# Fitting a nanobody to a DUF2007 protein

The surface this nanobody covers is a stretch of beta strands, edged by loops and a piece of helix, on a DUF2007 domain-containing protein. The strands present a mix of aromatic, aliphatic and polar side chains, while the edges supply a tryptophan and several charges.

Target sequence: MNKHRLLNMSYDLNIKLAYSDIEAHVIFKQFDEGTLGIAFTHFSDYYEKGYGSIHIYDWHELEDAKQSFEAIKEVLAGERLVSDETDSHVSN

Starting nanobody: QLQLVESGGGLVQAGGSLRLSCTASGSVSFMGWFRQGPGKEREFVAVIDIGIGRTYYVDSVKGRFTISRDNAKNTLYLQMNSLKSEDTAVYYCAAGEDVGGFRFYWGKGTRVTVSS

Here is the predicted structure of the unmutated complex.
């Protein structure tokens, strides 16, 4: 997934964060080895650890990144919570 | 702090196989392998994304390398088959912080040398 798409996602998410009613952060970061990523964290007592998180990295396929992007938008809109179940797919 | 302990590197002839392993502790957004060849930048090799539950590979290793995780041992593996001289690199285990500063954590690296 290219740099401009991830930047555009980050821009849109931060606008939505600014108008949301939830306690959350959206972090856009370039890592030392050149990876680009977005970290979304929703802070709520509903989660056992006090938070739920969704990450998007530039190694994600576009369809996977779009699904995560839509999920973050739904959480920011108060329509759902972050899934607290971590799926450990070791098939590869 | 997230701790990463890796092993399994060595010298192998082209066409041969090696298996790298890495043990991690703590909550992570991904676990994976990156590599740095002589005079090159560190590059992505393979990742298991914990949130999505999928694996991703750089094109040059698809069909030859397999990433897997043993949840019971909290251990990440990279099975490297059909090794080529261009696979020669220091291989780093990596993990992404789940929350907080959004940091990557790195092992010390294990050297893989493929002789032709």
């Amino acid at each position: 997934m290219n740099k401009h798409r991830l930047l555009n996602m980050s821009y849109d998410l931060n606008i939505k964060l600014a108008y949301s009613d939830i306690e959350a952060h959206v972090i856009f970061k370039q890592f030392d080895e050149g990876t680009l990523g977005i970290a979304f964290t929703h802070f709520s007592d509903y989660y056992e650890k006090g938070y739920g998180s969704i990450h998007i990295y530039d190694w994600h396929e576009l369809e996977d990144a779009k699904q995560s992007f839509e999920a973050i938008k739904e959480v920011l809109a108060g329509e759902r919570l972050v899934s607290d179940e971590t799926d450990s797919h070791v098939s590869n | 702090q997230l701790q990463l302990v890796e092993s399994g590197g060595g010298l192998v002839q082209a066409g041969g196989s090696l298996r790298l392993s890495c043990t991690a502790s703590g909550s992570v957004s991904f676990m994976g392998w990156f590599r740095q060849g002589p005079g090159k930048e560190r590059e992505f090799v393979a990742v298991i994304d914990i949130g999505i539950g999928r694996t991703y590979y750089v094109d040059s290793v698809k069909g030859r390398f397999t990433i897997s995780r043993d949840n019971a041992k909290n251990t990440l593996y990279l099975q490297m088959n059909s090794l080529k001289s261009e696979d020669t690199a220091v291989y780093y285990c990596a993990a992404g912080e789940d929350v907080g500063g959004f940091r990557f954590y790195w092992g010390k690296g294990t050297r893989v040398t493929v002789s032709s």

Residues are numbered sequentially along each chain, without an antibody numbering scheme. At the start, the binder's F102 and F104 lie across the strands around target F31 and Y57, and its D98 meets target Y51 and S53. Binder F30, F44, V47 and Y56 gather around W59 in a target loop.

Every structure, contact and binding outcome here is computed, not measured. Each candidate adds one or more binder mutations to the best design so far, called the reference, and replaces it only if predicted to be better.

1. F30W enlarges a binder ring that rests against target Y57 and W59. This candidate is predicted to bind more strongly than the starting design and becomes the reference. The tryptophan keeps both contacts and adds a hydrogen bond to Y57, which a phenylalanine side chain cannot make. That probably helps, although the binder also shifts and its S29 lets go of target H55 and Y57.

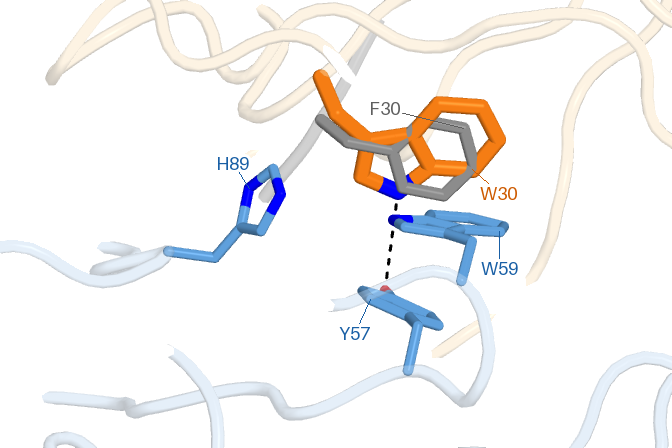
F30W beside target Y57, W59 and H89, with the old side chain in gray, the new one in orange and target residues in blue. In every panel, a dashed line is a polar contact in that particular model; the description keeps to bonds found in a majority of the models.

2. S29I, I50F, R54K and V99D come together. Binder R54 forms a salt bridge with target D64, S29 and V99 only graze the target, and I50 has no lasting contact. The set is classed as enhancing predicted affinity, and all four are kept. K54 preserves the salt bridge, I29 rests on target H55, and binder I52 settles against target H60 and D64. The added packing may explain the gain, but no single mutation can be credited.

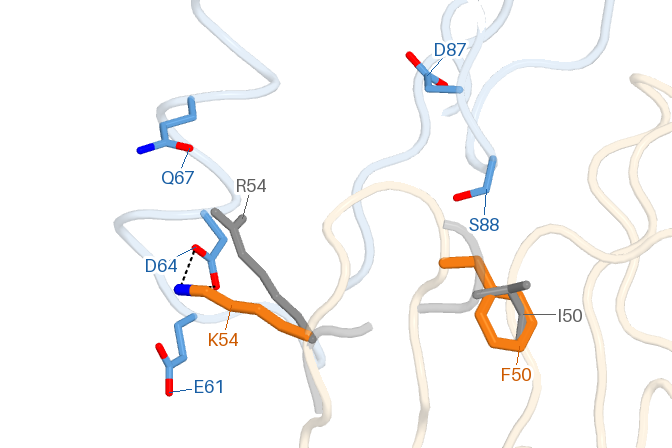
R54K and I50F, with target E61, D64, Q67, D87 and S88.

3. F104A removes a ring that touches target F31, E33, T35, Y57 and W59. The modelled interface is likely worse than that of the reference. Alanine reaches only F31, presumably leaving the space among the target's aromatic side chains unfilled.

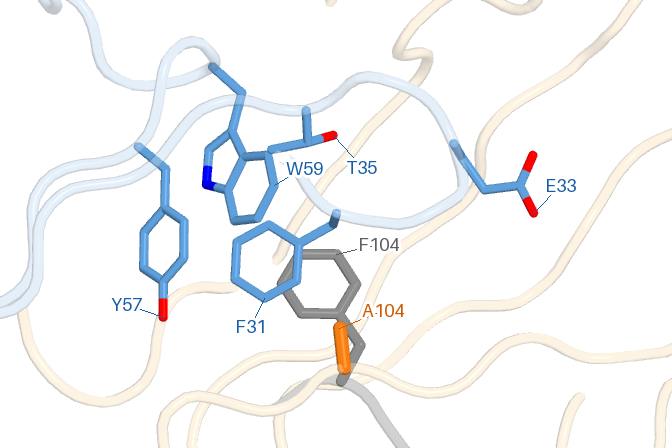
F104A among target F31, E33, T35, Y57 and W59.

4. G100P puts a rigid proline in place of a glycine that brushes target Y51. The variant is predicted to bind about as well as the reference and is not kept. Proline lies against target F43 and Y51, and binder D98 gains hydrogen bonds to Y51 and S53. These extra contacts bring no evident benefit.

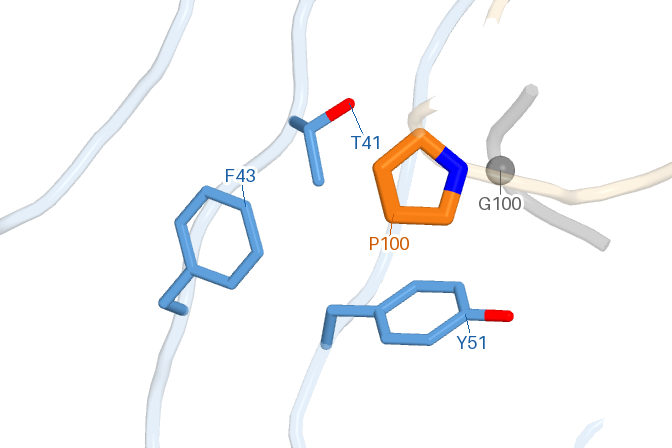
G100P near target T41, F43 and Y51.

5. Next are F50S, Y56F, D98L and D99E. Binder Y56 lies along target W59, H60 and E61 and hydrogen-bonds to D64, while D98 pairs with target K49. F50 and D99 touch little. The prediction is a large loss of affinity. Lacking a hydroxyl, F56 loses D64, and L98 finds no stable partner. Both polar losses are plausible causes, even though E99 takes over the salt bridge to K49.

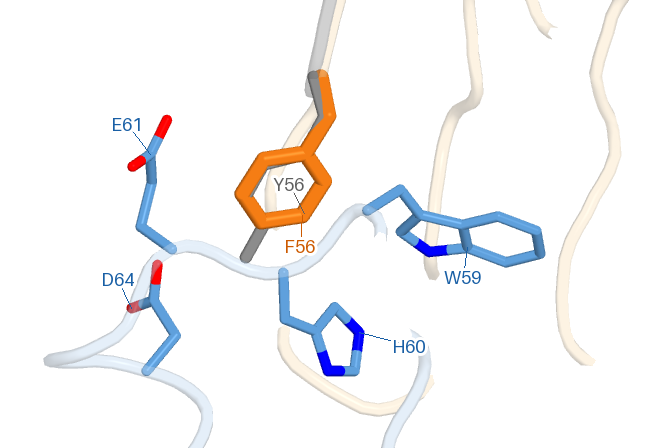
Y56F against target W59, H60, E61 and D64.

6. G51K, D99T, F102D and R103G change three marginal residues and F102, which spreads over target I27, K29, F31, G37, I38, A39, H55 and Y57. The computed interface comes out worse than the reference's. The binder shifts, and D102 only skims K29 and F31. A small charged group probably suits this largely nonpolar patch poorly, and new hydrogen bonds from binder K51 to target S53 do not rescue the candidate.

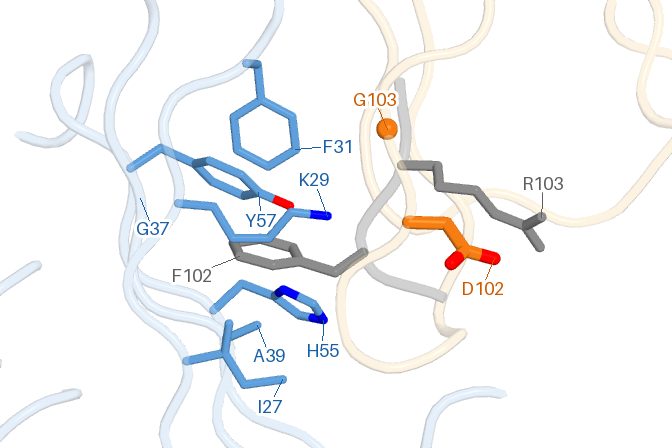
F102D and R103G, with target residues including I27, K29, F31 and Y57.

7. V28T, I52L and G100P follow. Binder I52 touches target H60 and D64, G100 grazes Y51, and V28 has no regular partner. This variant is expected to be about as effective a binder as the reference, which stays. L52 holds only H60, and P100 again meets target F43 and Y51. These positions appear to tolerate modest changes.

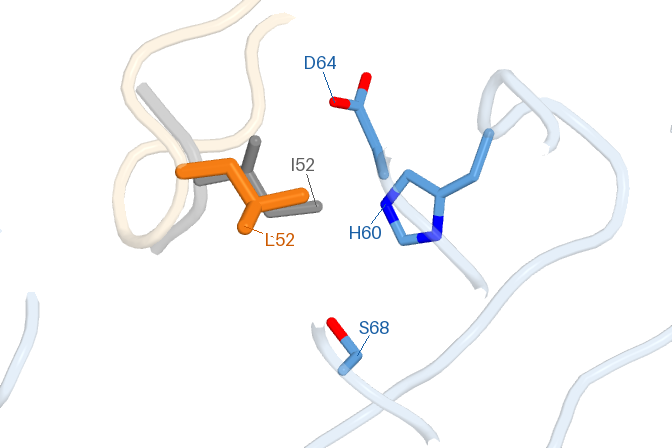
I52L near target H60, D64 and S68.

8. G51S, I52R and R103S also alter the isoleucine on target H60 and D64, along with two residues that touch little or nothing. The combination reduces predicted affinity. Yet R52 keeps the packing and adds hydrogen bonds to target H60 and S68, and binder D98 gains hydrogen bonds too. The contacts do not explain this result.

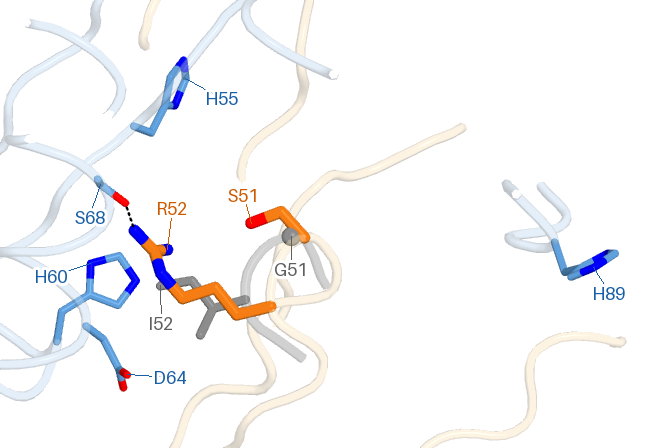
I52R and G51S, with target residues including H60, D64 and S68.

9. D98Q, G100T and F102L replace the salt-bridge partner of target K49, the glycine near Y51 and the ring spanning the strands. The modelled interface likely falls below that of the reference. The binder moves, Q98 and T100 make only glancing contacts, and L102 retains just target I27. Hydrophobicity alone may be insufficient at 102, though the lost salt bridge could also matter.

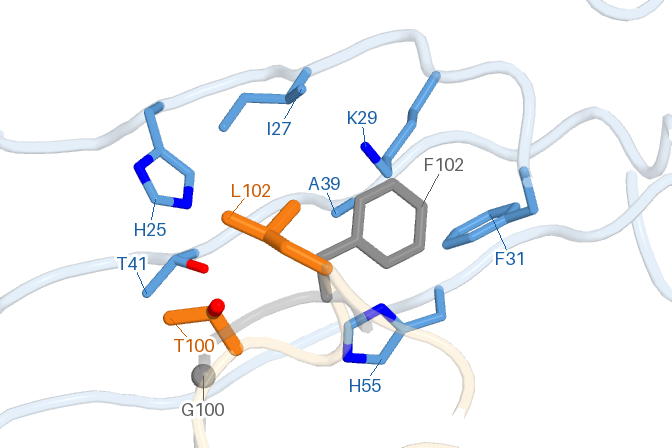
F102L and G100T, with target residues including I27, F31, A39 and H55.

10. V47K, D49T, R103Y and F104W arrive together. Binder V47 leans on target W59, D49 hydrogen-bonds to H60, R103 skims K29 and F31, and F104 sits among F31, Y57 and W59. The variant is predicted to be a far weaker binder. It cannot be placed reliably on the target, so its contacts are unknown. A charge beside W59, a lost bond to H60 or crowding at 104 could each contribute.

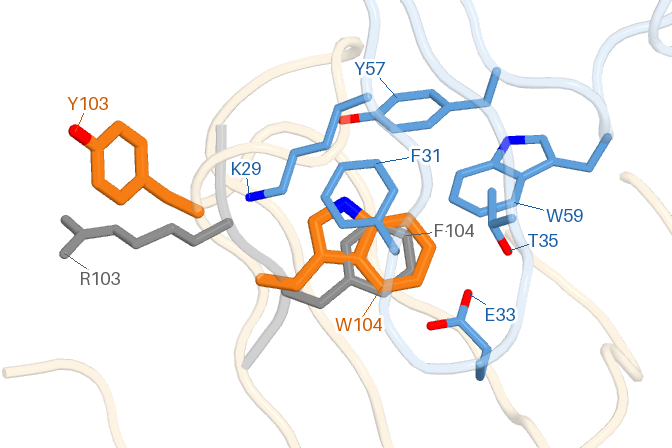
F104W and R103Y laid onto the reference's pose, near target K29, F31, Y57 and W59.

11. G51R, I52R and F104K add three positive charges, replacing a glycine with no steady partner, the isoleucine on target H60 and D64, and the ring among F31, Y57 and W59. The predicted effect on affinity is roughly neutral, so the reference stands. K104 touches F31 and forms a salt bridge with target E33, while R51 and R52 hydrogen-bond to target S53 and S68 respectively. These polar gains may offset the lost aromatic packing.

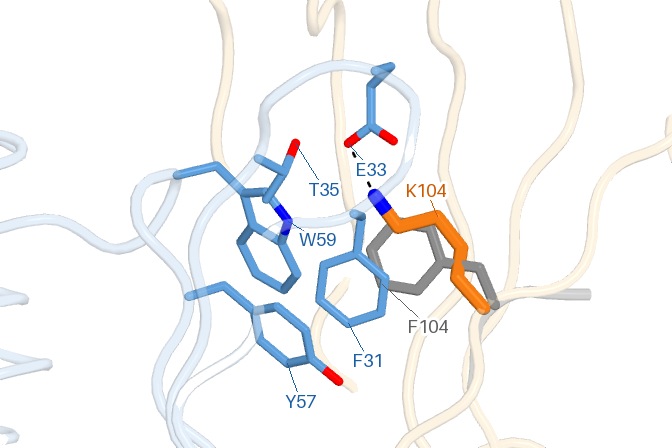
F104K among target F31, E33, T35, Y57 and W59.

12. G51K, I52L and G101E change the same isoleucine on target H60 and D64, plus two glycines without lasting contacts. The computed interface is likely better, and this candidate becomes the reference. K51 hydrogen-bonds to the backbone of target S53, L52 keeps H60, and E101 stays unengaged. Binder D98 gains a backbone hydrogen bond to target K49. The new bonds are a plausible cause, though none of the mutations is tested alone.

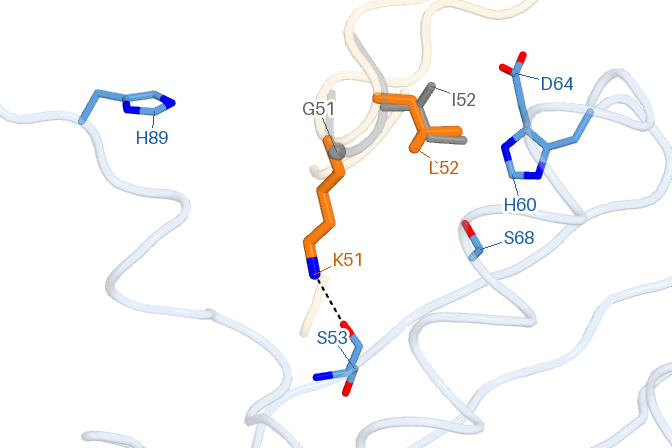
I52L and G51K, with target residues including S53, H60 and D64.

13. D98Y replaces an aspartate that now has a salt bridge to target K49, a hydrogen bond to S53 and backbone hydrogen bonds to K49 and Y51. The variant is predicted to bind far more weakly. Tyrosine lies against target Y51, S53 and H55 and bonds to T41, but the old network is gone, and binder F102 loses target I27 and its backbone bond to K29. The short acidic side chain seems to fit here without disturbing the rest of its loop.

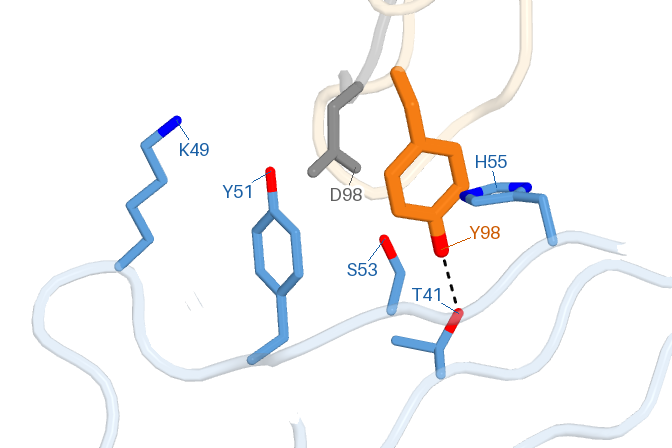
D98Y among target T41, K49, Y51, S53 and H55.

14. W30Y swaps the tryptophan that touches target W59 and hydrogen-bonds to Y57 for another aromatic residue. The mutation is classed as sharply reducing predicted affinity. Tyrosine touches both but makes no such bond. Binder F34 also loses W59, and F104 loses target T35 and Y57. Since phenylalanine is also less favored here, the indole's shape and the placement of its NH probably matter.

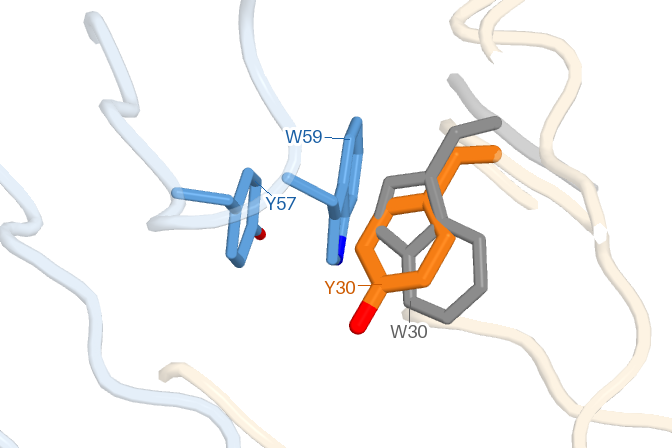
W30Y beside target Y57 and W59.

15. D49S, G100P and F104N alter the hydrogen-bond partner of target H60, a glycine now backbone-bonded to Y51, and the ring among F31, Y57 and W59. The modelled interface is far worse than the reference's. S49 loses H60, P100 rests on target T41, F43 and Y51, and N104 keeps only F31 and a hydrogen bond to Y57. Proline at 100 is tolerated in other candidates, so suspicion falls on the other two mutations.

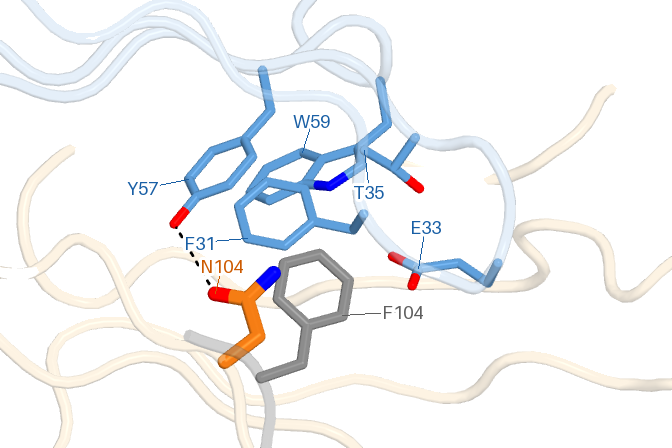
F104N among target F31, E33, T35, Y57 and W59.

16. W30P, L52H, Y56F and D99S are combined. Binder W30 and Y56 hydrogen-bond to target Y57 and D64 respectively, and both touch W59. L52 meets H60, and D99 brushes Y51. This variant is expected to be a much weaker binder, and the prediction finds no dependable placement for it. Removing the indole and the tyrosine hydroxyl together may undermine the grip around W59.

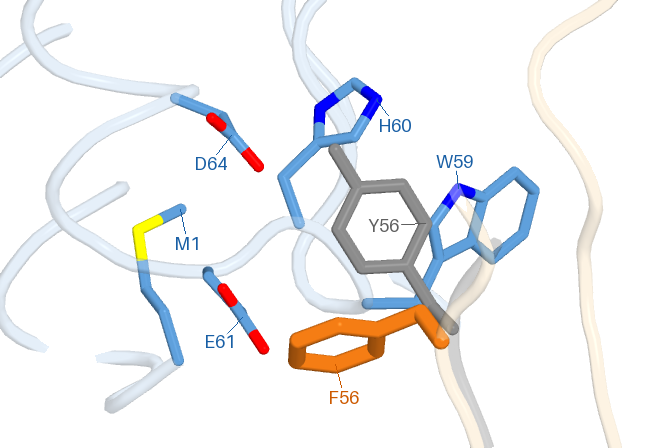
Y56F laid onto the reference's pose, near target W59, H60, E61 and D64.

17. V28S, L52R, E101D and F104D change two unengaged residues, the leucine on target H60 and the ring that reaches from F31 and E33 to W59. The set lowers predicted affinity. R52 hydrogen-bonds to target H60 and S68, but D104 rests only on F31 and brings a negative charge close to E33. Repulsion and lost packing are the likely costs.

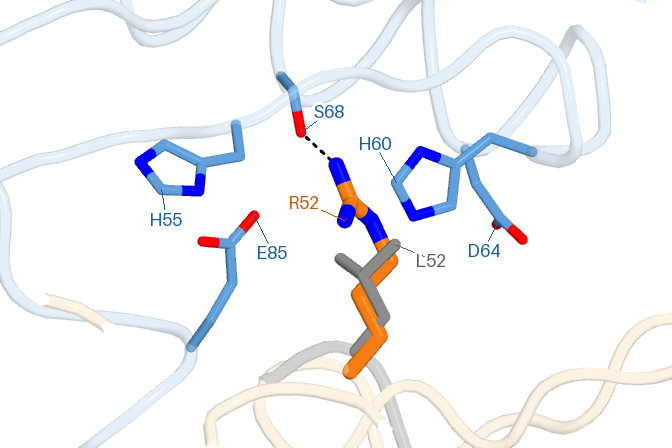
L52R, with target residues including H60, D64 and S68.

18. V28T, G100P, E101D and F104M change the same two unengaged residues, the glycine bonded to target Y51 and the ring among F31, Y57 and W59. The computed interface is about equal to that of the reference, which is retained. M104 touches target F31 and T35, while P100 contacts T41, F43 and Y51 and makes a backbone hydrogen bond to H25. Methionine's long nonpolar chain may partly stand in for the ring, perhaps with help from the proline.

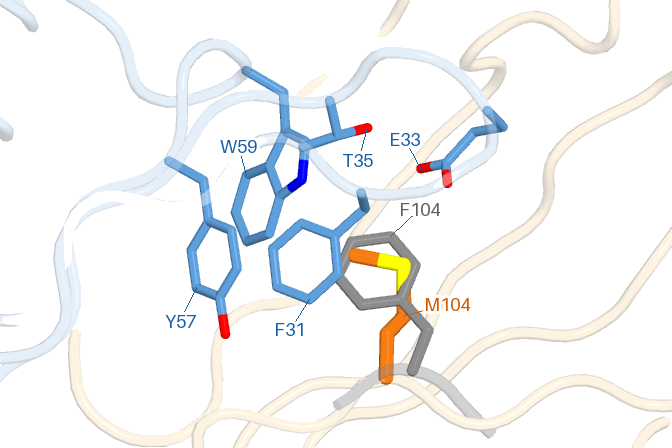
F104M among target F31, E33, T35, Y57 and W59.

The best design overall is candidate 12, carrying S29I, F30W, I50F, G51K, I52L, R54K, V99D and G101E. It is predicted to bind far better than the starting nanobody, and its interface is modelled with confidence.

Final sequence: QLQLVESGGGLVQAGGSLRLSCTASGSVIWMGWFRQGPGKEREFVAVIDFKLGKTYYVDSVKGRFTISRDNAKNTLYLQMNSLKSEDTAVYYCAAGEDDGEFRFYWGKGTRVTVSS

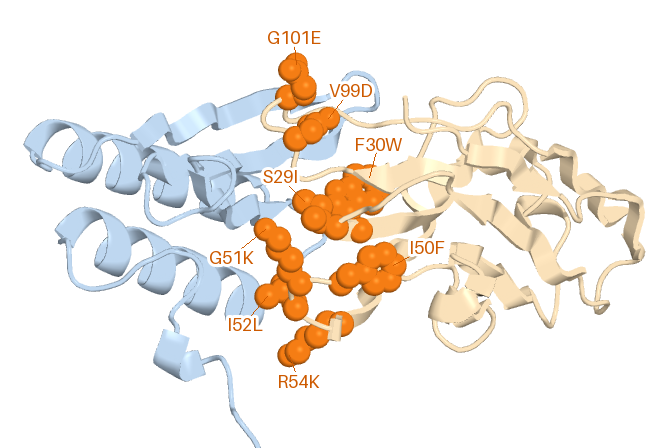
The final complex, with the target in pale blue, the binder in pale orange and side chains that differ from the start as orange spheres.

For this target, the predictions favor an aromatic core with well-placed polar groups around it. Binder position 30 prefers tryptophan, which covers target Y57 and W59 and hydrogen-bonds to Y57. Phenylalanine at 102 spans the strands, and both candidates that replace it fare worse, though each carries other mutations. Phenylalanine also suits 104, where methionine and lysine break even in combination with other changes.

Around that core, the predictions favor aspartate at binder 98, facing target K49, Y51 and S53. Grouped mutations give more tentative support to D49 for target H60, Y56 for D64, and a long basic side chain at 51 for the backbone of S53. The best design also keeps a positive charge at 54, opposite target D64.

The changes to avoid are a smaller ring at binder 30, a bulky uncharged residue at 98, loss of the ring at 102, and a short side chain at 104, including an acidic one beside target E33. Extra contacts alone are a poor guide: proline at 100 and arginine at 52 repeatedly add them, yet no candidate carrying either improves predicted binding.